The binder, a nanobody, covers a helical face and neighbouring loops of a response regulator receiver domain from Sinomicrobium, a surface where hydrophobic side chains lie among charged ones.

Target: MSLKVLVIEDDVVFCRLLTKYLNNNQILTKDAQSAAQAREILAAEQFDFIITDYKLPDQDGLSVLEGIKDGPNKNAKTLLMSRFKEDDMVSRARELGVLDFVQKPIKPNELLVLLEKLK

Starting nanobody: DVQLVESGGGSVQAGGSLRLSCAASGRNASKYVAAWFRQAPGKEREFVVAILVKEYFTSYADSVKGRFTISVDNAKDTVYLQMNSLKPEDTAVYYCAAEVEPDETEFYLTYWGLGTQVTVSS

Computed backbone of the complex, before any changes:
């Protein structure tokens, strides 16, 4: 079975093209451009990985991950994307069980390798 | 440094066609990712289309699917947007944006053009 992944990123070009890239590499990938859109998808579907940007237009990505604890995605592996690692962000991510950090800028092939490693 | 210049804008009646060009010049002008955005007066800039150049993967906004086509001429480092069946709602300033190769830095669109006006009259 192929991995199923949700990518949460407000940069529409990056998000759509990364999603297309992962799907073309046999990783079933959906995208969301806001925390609100992500929550709708996460309430309806189960994923193996959730990859979220920290900064989103409505709320931060960690708030989305906080909300999955009582739903169908409570056991999903989670990754946080950020340009910079800040102490408060890192501490909060670890409390939420975030598996790894993906430092931006992200090359799609490097993300593919990481997902294979962590699956 | 990379410079993006859009051209091909203008005025056309509804149902008509225009072809926009986005040429790149400067060091390392080969495009990795290219996109078109548009902004109508008083509105936020909106996504039109993007392409991952090497893979030729495209993603279109729903409002333009079937009417607009992106293409790339790598020999000229130029991206095109063919716009058919134009509607008054397509009236906007169209911006080209891109990321170039080789690049150790950003996956996101770094370079933006100044825009070209498209006006579609009813």
């Amino acid at each position: 079975m192929s991995l199923k992944v949700l990518v949460i990123e407000d940069d529409v070009v990056f998000c759509r093209l990364l999603t297309k890239y992962l799907n073309n590499n046999q990783i079933l990938t959906k995208d969301a451009q806001s925390a609100a859109q992500a929550r709708e998808i996460l309430a309806a579907e189960q994923f193996d990985f959730i990859i979220t940007d920290y900064k989103l237009p409505d709320q931060d990505g960690l708030s989305v991950l906080e909300g999955i604890k009582d739903g169908p995605n409570k056991n999903a592996k989670t990754l946080l994307m950020s340009r910079f690692k800040e102490d408060d962000m890192v501490s909060r991510a670890r409390e939420l069980g975030v598996l790894d950090f993906v430092q931006k800028p992200i090359k799609p092939n490097e993300l593919l390798v990481l997902l294979e490693k962590l699956k | 440094d990379v410079q993006l210049v859009e051209s091909g804008g203008g005025s056309v009646q509804a149902g008509g066609s225009l072809r926009l060009s986005c040429a790149a010049s400067g060091r390392n002008a080969s495009k990795y990712v290219a996109a078109w955005f548009r902004q109508a007066p008083g509105k936020e800039r909106e996504f039109v289309v993007a392409i991952l150049v090497k893979e030729y993967f495209t993603s279109y906004a729903d409002s333009v699917k079937g009417r607009f086509t992106i293409s790339v001429d790598n020999a000229k480092d130029t991206v095109y947007l063919q716009m058919n069946s134009l509607k008054p709602e397509d009236t906007a300033v169209y911006y080209c944006a891109a990321e170039v190769e080789p690049d150790e830095t950003e996956f996101y669109l770094t370079y933006w053009g100044l825009g070209t006006q498209v006006t579609v009259s009813s």

Numbering is sequential along each chain, without an antibody scheme. All structures and binding outcomes here are computed predictions, not laboratory measurements. Each round edits the parent, the best nanobody so far.

## Round 1

What does Val33Phe/Ile51Leu/Phe57Asp/Phe107Met do? Val33 rests on target Leu17, which Ile51 grazes. Phe57 covers target Lys20, Tyr21 and Asn24, and Phe107 meets target Phe14 and Pro108.

The modelled interface deteriorates sharply, with no reliable placement. Losing two aromatic contacts while enlarging position 33 may be too disruptive.

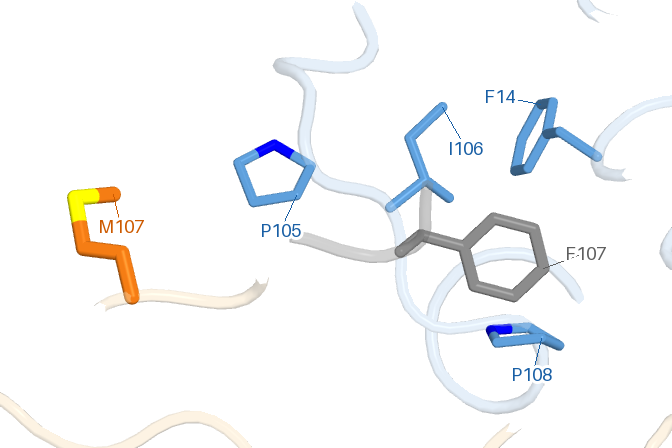
Phe107Met, overlaid on the parent's pose near target Phe14 and Pro108, with the old side chain gray, the new orange and target residues blue. Each close-up shows one of several predicted models, with close polar atoms joined by dashes; the description keeps to bonds found in a majority of the models.

## Round 2

How does Tyr32Ser/Thr58Asp/Glu106Arg/Tyr108Trp fare? Tyr32 has no steady partner, Thr58 brushes target Lys20, Glu106 lies on target Pro105, and Tyr108 hydrogen-bonds to target Lys104.

The modelled interface holds about level, so the parent stays. Asp58 forms a salt bridge with target Lys20 and Trp108 leans on target Arg83, but Arg106 brings a like charge near that arginine. Gains and costs may cancel.

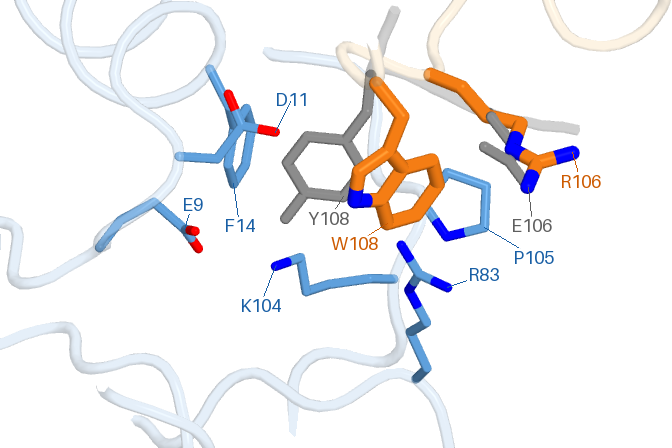
Tyr108Trp and Glu106Arg near target Arg83, Lys104 and Pro105.

## Round 3

Thr58 and Thr105 only skim target Lys20 and Pro105, respectively, while Leu109 sits on target Val13. What follows from Thr58Val/Thr105Lys/Leu109Trp?

The binder finds no dependable pose, and the modelled interface deteriorates badly. Tryptophan may crowd target Val13, or the new lysine may be repelled by the target's own.

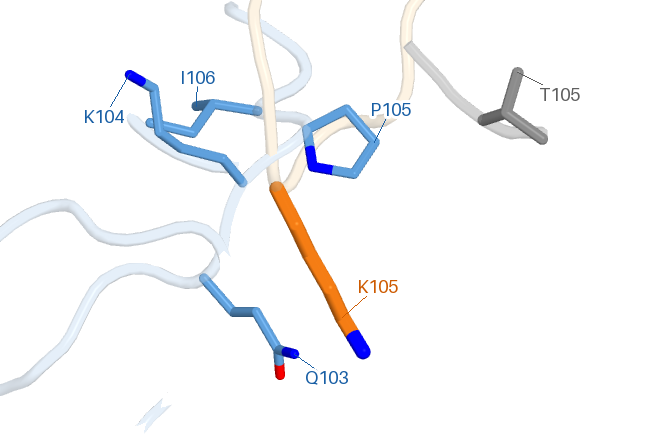
Thr105Lys, overlaid on the parent's pose near target Lys104 and Pro105.

## Round 4

Glu55 grazes target Tyr21, and Glu99 in CDR3 has no lasting contact. What happens with Glu55Leu/Glu99Tyr?

The modelled interface improves, giving a new parent. Tyr99 hydrogen-bonds to target Asp11 and packs against it, Val13 and Phe14, while Leu55 makes only light contact. The pose shifts: binder Tyr32 reaches target Phe14 and the Ile106 backbone, and Phe107 leaves its old partners. Tyrosine plausibly suits this spot by offering a ring to the hydrophobic residues and a hydroxyl to the acid, though the edits are not tested apart.

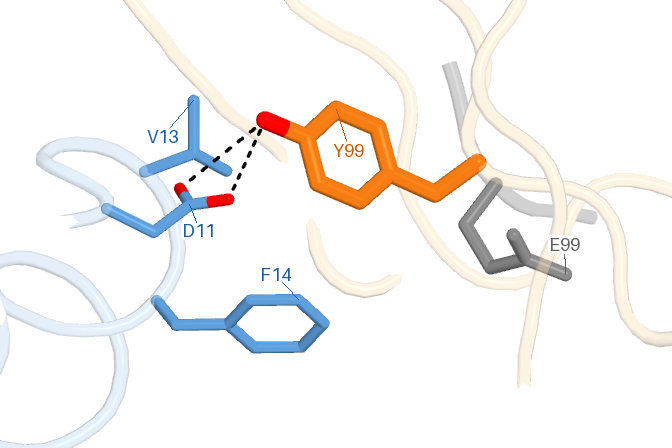
Glu99Tyr beside target Asp11, Val13 and Phe14.

## Round 5

Tyr99 holds those contacts, and Phe107 now lies against target Arg83. Where does Tyr99Asp/Phe107Pro lead?

The modelled interface deteriorates steeply, leaving the pose uncertain. Aspartate would face target Asp11 with a like charge and no ring, and proline may distort CDR3.

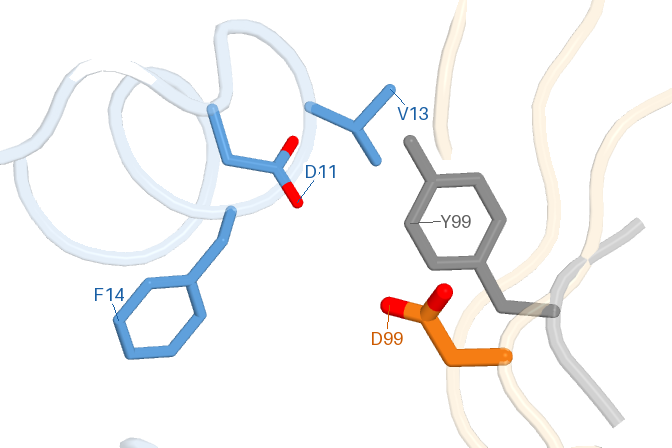
Tyr99Asp near target Asp11, Val13 and Phe14.

## Round 6

What comes of Ala35Met/Leu55Phe/Ser59Gly/Tyr108Phe? Ala35 brushes target Val13, and Leu55 brushes target Tyr21 and Asn109. Ser59 meets target Arg16 and Leu17, and Tyr108 covers target Phe14 and Pro105.

A large deterioration of the modelled interface follows, without a trustworthy pose. Methionine may not fit where alanine did, but the contacts single out no cause.

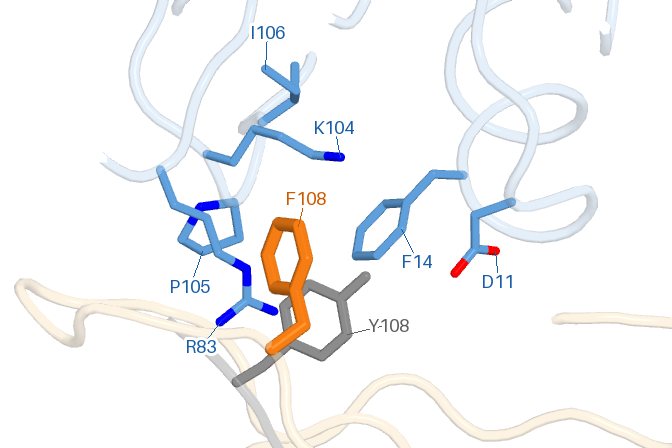
Tyr108Phe, overlaid on the parent's pose near target Phe14, Arg83 and Pro105.

## Round 7

Ser59, in CDR2, rests against target Arg16 and Leu17. What does Ser59Asp do alone?

It improves the modelled interface and is carried forward. Asp59 forms salt bridges with target Arg16 and Lys20, which sit one helical turn apart. A carboxylate reaching both positive charges is the likely reason.

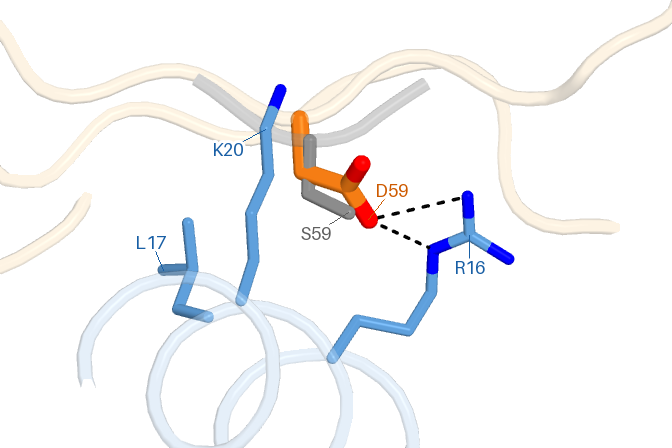
Ser59Asp beside target Arg16, Leu17 and Lys20.

## Round 8

How does the parent take Tyr32Asn/Phe57Pro/Asp59Tyr/Tyr108Asp? Tyr32 touches target Phe14 and Lys107 and hydrogen-bonds to the backbone of Ile106 and Lys107. Phe57 still spans target Lys20, Tyr21 and Asn24, Asp59 holds its salt bridges, and Tyr108 meets target Phe14, Arg83 and Pro105.

The modelled interface deteriorates severely, and no convincing pose emerges. Removing three rings and the acid together probably strips away too much.

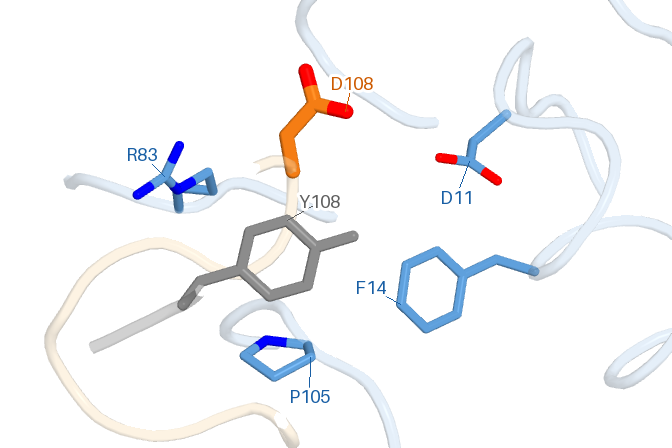
Tyr108Asp, overlaid on the parent's pose near target Phe14, Arg83 and Pro105.

## Round 9

Leu52 lies between target Leu17 and Pro108, Leu55 rests on target Tyr21, and Tyr32 and Phe57 sit as before. What about Tyr32Thr/Leu52Asn/Leu55Ala/Phe57Asn?

With placement again uncertain, the modelled interface deteriorates greatly. These smaller or more polar side chains probably cover the target's hydrophobic patch poorly.

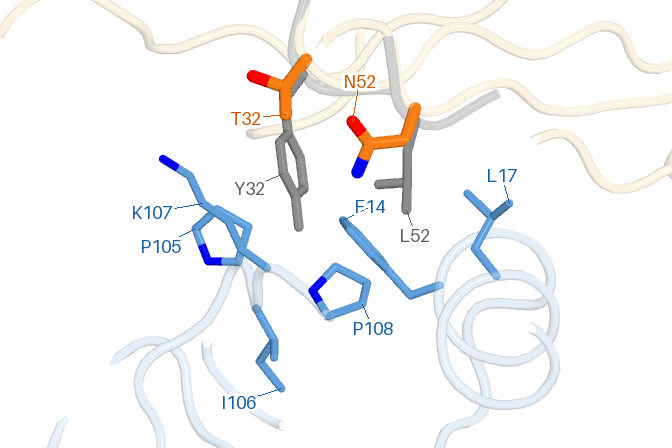
Tyr32Thr and Leu52Asn, overlaid on the parent's pose near target Phe14, Leu17 and Pro108.

## Round 10

What results from Leu52Trp/Phe57Glu/Tyr99Asn/Phe107Arg? Leu52 and Phe57 have the partners just described, Tyr99 engages target Asp11, Val13 and Phe14, and Phe107 lies along target Arg83 and Gln103 to Pro105.

The modelled interface deteriorates heavily, in a shifted pose. Trp52 reaches target Phe14 and Leu18 too, but Glu57 keeps only target Tyr21 and Arg107 moves to target Lys55. Asn99 retains the hydrogen bond without the packing, and framework Phe37 leaves target Val12 and Val13. The lost packing seems to outweigh the gains.

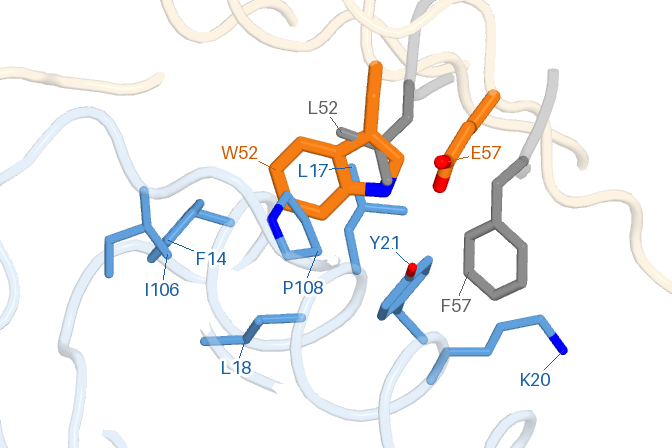
Leu52Trp and Phe57Glu near target Phe14, Leu17, Leu18 and Tyr21.

## Round 11

Tyr32 and Tyr108 both touch target Phe14, while Phe57 and Asp59 share target Lys20. What does Tyr32Trp/Phe57Ser/Asp59Glu/Tyr108Val bring?

No pose is dependable, and the modelled interface deteriorates drastically. Reduced hydrophobic cover at binder positions 57 and 108 is one possible cause.

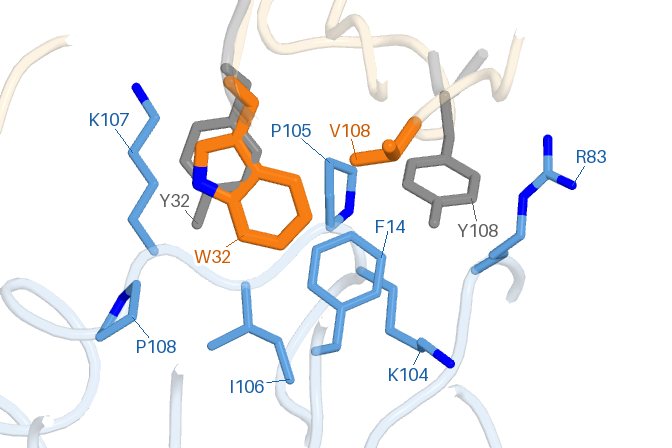
Tyr32Trp and Tyr108Val, overlaid on the parent's pose near target Phe14, Pro105 and Lys107.

## Round 12

Leu52 contacts target Leu17 and Pro108, and Phe57 contacts target Lys20, Tyr21 and Asn24. How does Leu52Ile/Phe57Trp turn out?

The modelled interface deteriorates by a wide margin, with no secure pose. Both positions remain hydrophobic, so shape probably matters: isoleucine branches nearer the backbone, and tryptophan needs more room.

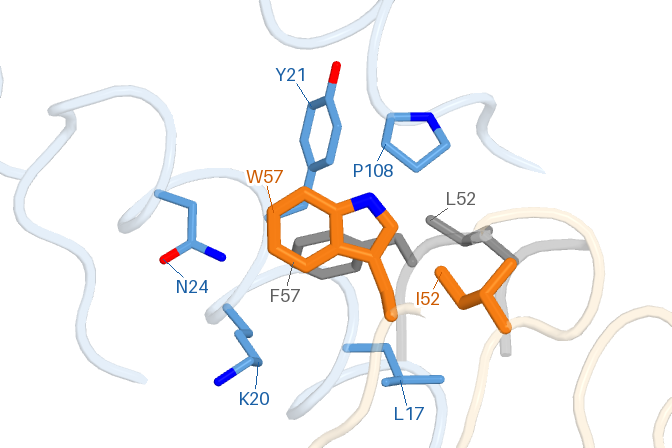
Phe57Trp and Leu52Ile near target Leu17, Lys20, Tyr21 and Pro108.

## Round 13

What happens with Tyr32Trp/Val33Ile/Phe57Val? Tyr32 binds the target backbone at Ile106 and Lys107, Val33 sits on target Leu17, and Phe57 stretches from target Lys20 to Asn24.

The modelled interface improves, and all three edits pass to the new parent. Trp32 gives up the hydrogen bonds and lies against target Lys107 and Pro108. Ile33 stays on target Leu17, and Val57 keeps target Lys20 and Tyr21. The hydrophobic fit may be snugger, though no edit can claim the credit. Tryptophan at 32 is evidently tolerated, which points to the other edits in round 11.

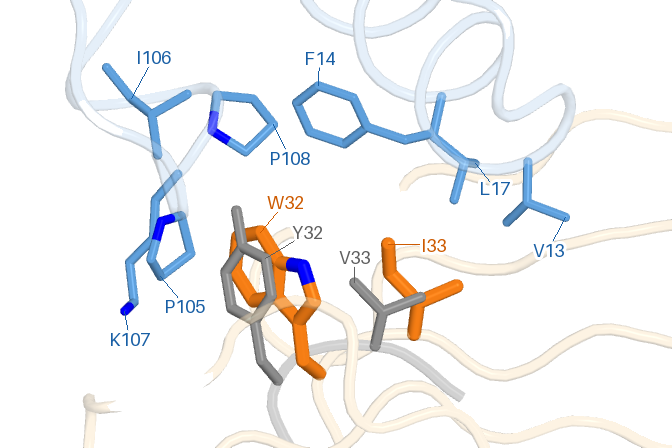
Tyr32Trp and Val33Ile near target Leu17, Lys107 and Pro108.

## Round 14

In CDR3, Glu101 forms a salt bridge with target Lys107, Pro102 and Thr105 have no steady partners, and Glu106 grazes target Arg83 and Pro105. What is the effect of Glu101Leu/Pro102Ser/Thr105Asp/Glu106Arg?

Here the modelled interface improves, and the variant becomes the parent. Asp105 takes over the salt bridge, and Leu101 settles on target Pro105. Ser102 and Arg106 make little or no contact, and Trp32 leaves target Lys107. The loop plausibly benefits from adding hydrophobic contact while keeping a charge pair.

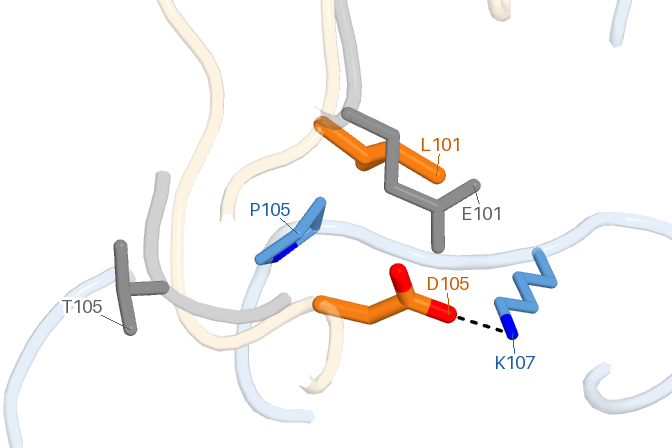
Glu101Leu and Thr105Asp beside target Pro105 and Lys107.

## Round 15

How does Thr58Val/Asp59Glu/Arg106Leu/Tyr108Lys compare? Thr58 makes a backbone hydrogen bond to target Lys20, and Asp59 pairs with target Arg16 and Lys20. Arg106 skims target Lys104 and Pro105, while Tyr108 hydrogen-bonds to target Arg83 and rests on Pro105.

The modelled interface deteriorates strongly. Glu59 keeps both salt bridges and Leu106 meets target Pro105, but Val58 loses the hydrogen bond, Lys108 finds no steady partner, and Trp32 leaves target Phe14 and Pro105. Those losses probably dominate, and lysine is an unlikely match for target Arg83.

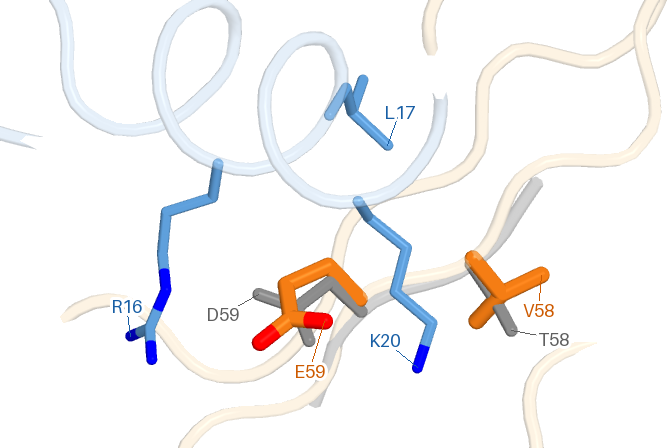
Asp59Glu and Thr58Val beside target Arg16, Leu17 and Lys20.

## What this target wants

The best design comes from round 14 and also carries the edits of rounds 4, 7 and 13. Its interface is confidently modelled and is predicted to be far better than the starting one.

Final nanobody: DVQLVESGGGSVQAGGSLRLSCAASGRNASKWIAAWFRQAPGKEREFVVAILVKLYVTDYADSVKGRFTISVDNAKDTVYLQMNSLKPEDTAVYYCAAYVLSDEDRFYLTYWGLGTQVTVSS

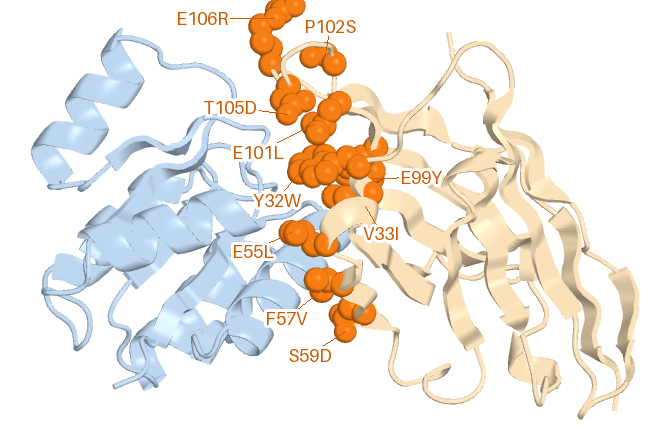
The final complex, with the target pale blue, the binder pale orange and side chains that differ from the start as orange spheres.

The predictions favor hydrophobic cover along the target's helix: binder Phe37 and Phe47 over Val13, binder Ile33 and Leu52 over Leu17, and binder Leu55 and Val57 over Tyr21. Binder Trp32, Leu101 and Tyr108 extend that cover to target Pro105, with Trp32 also on Phe14.

They also favor matched polar partners: binder Tyr99 for target Asp11, Tyr108 for target Arg83, Asp105 for target Lys107, and Asp59 for target Arg16 and Lys20. Only the last is supported by an edit made alone.

The predictions disfavor variants that drop the ring at binder 99 or 108, put a polar residue, proline or tryptophan at 57, or replace Leu52. Each of these came with other edits, so they are cautions rather than firm rules.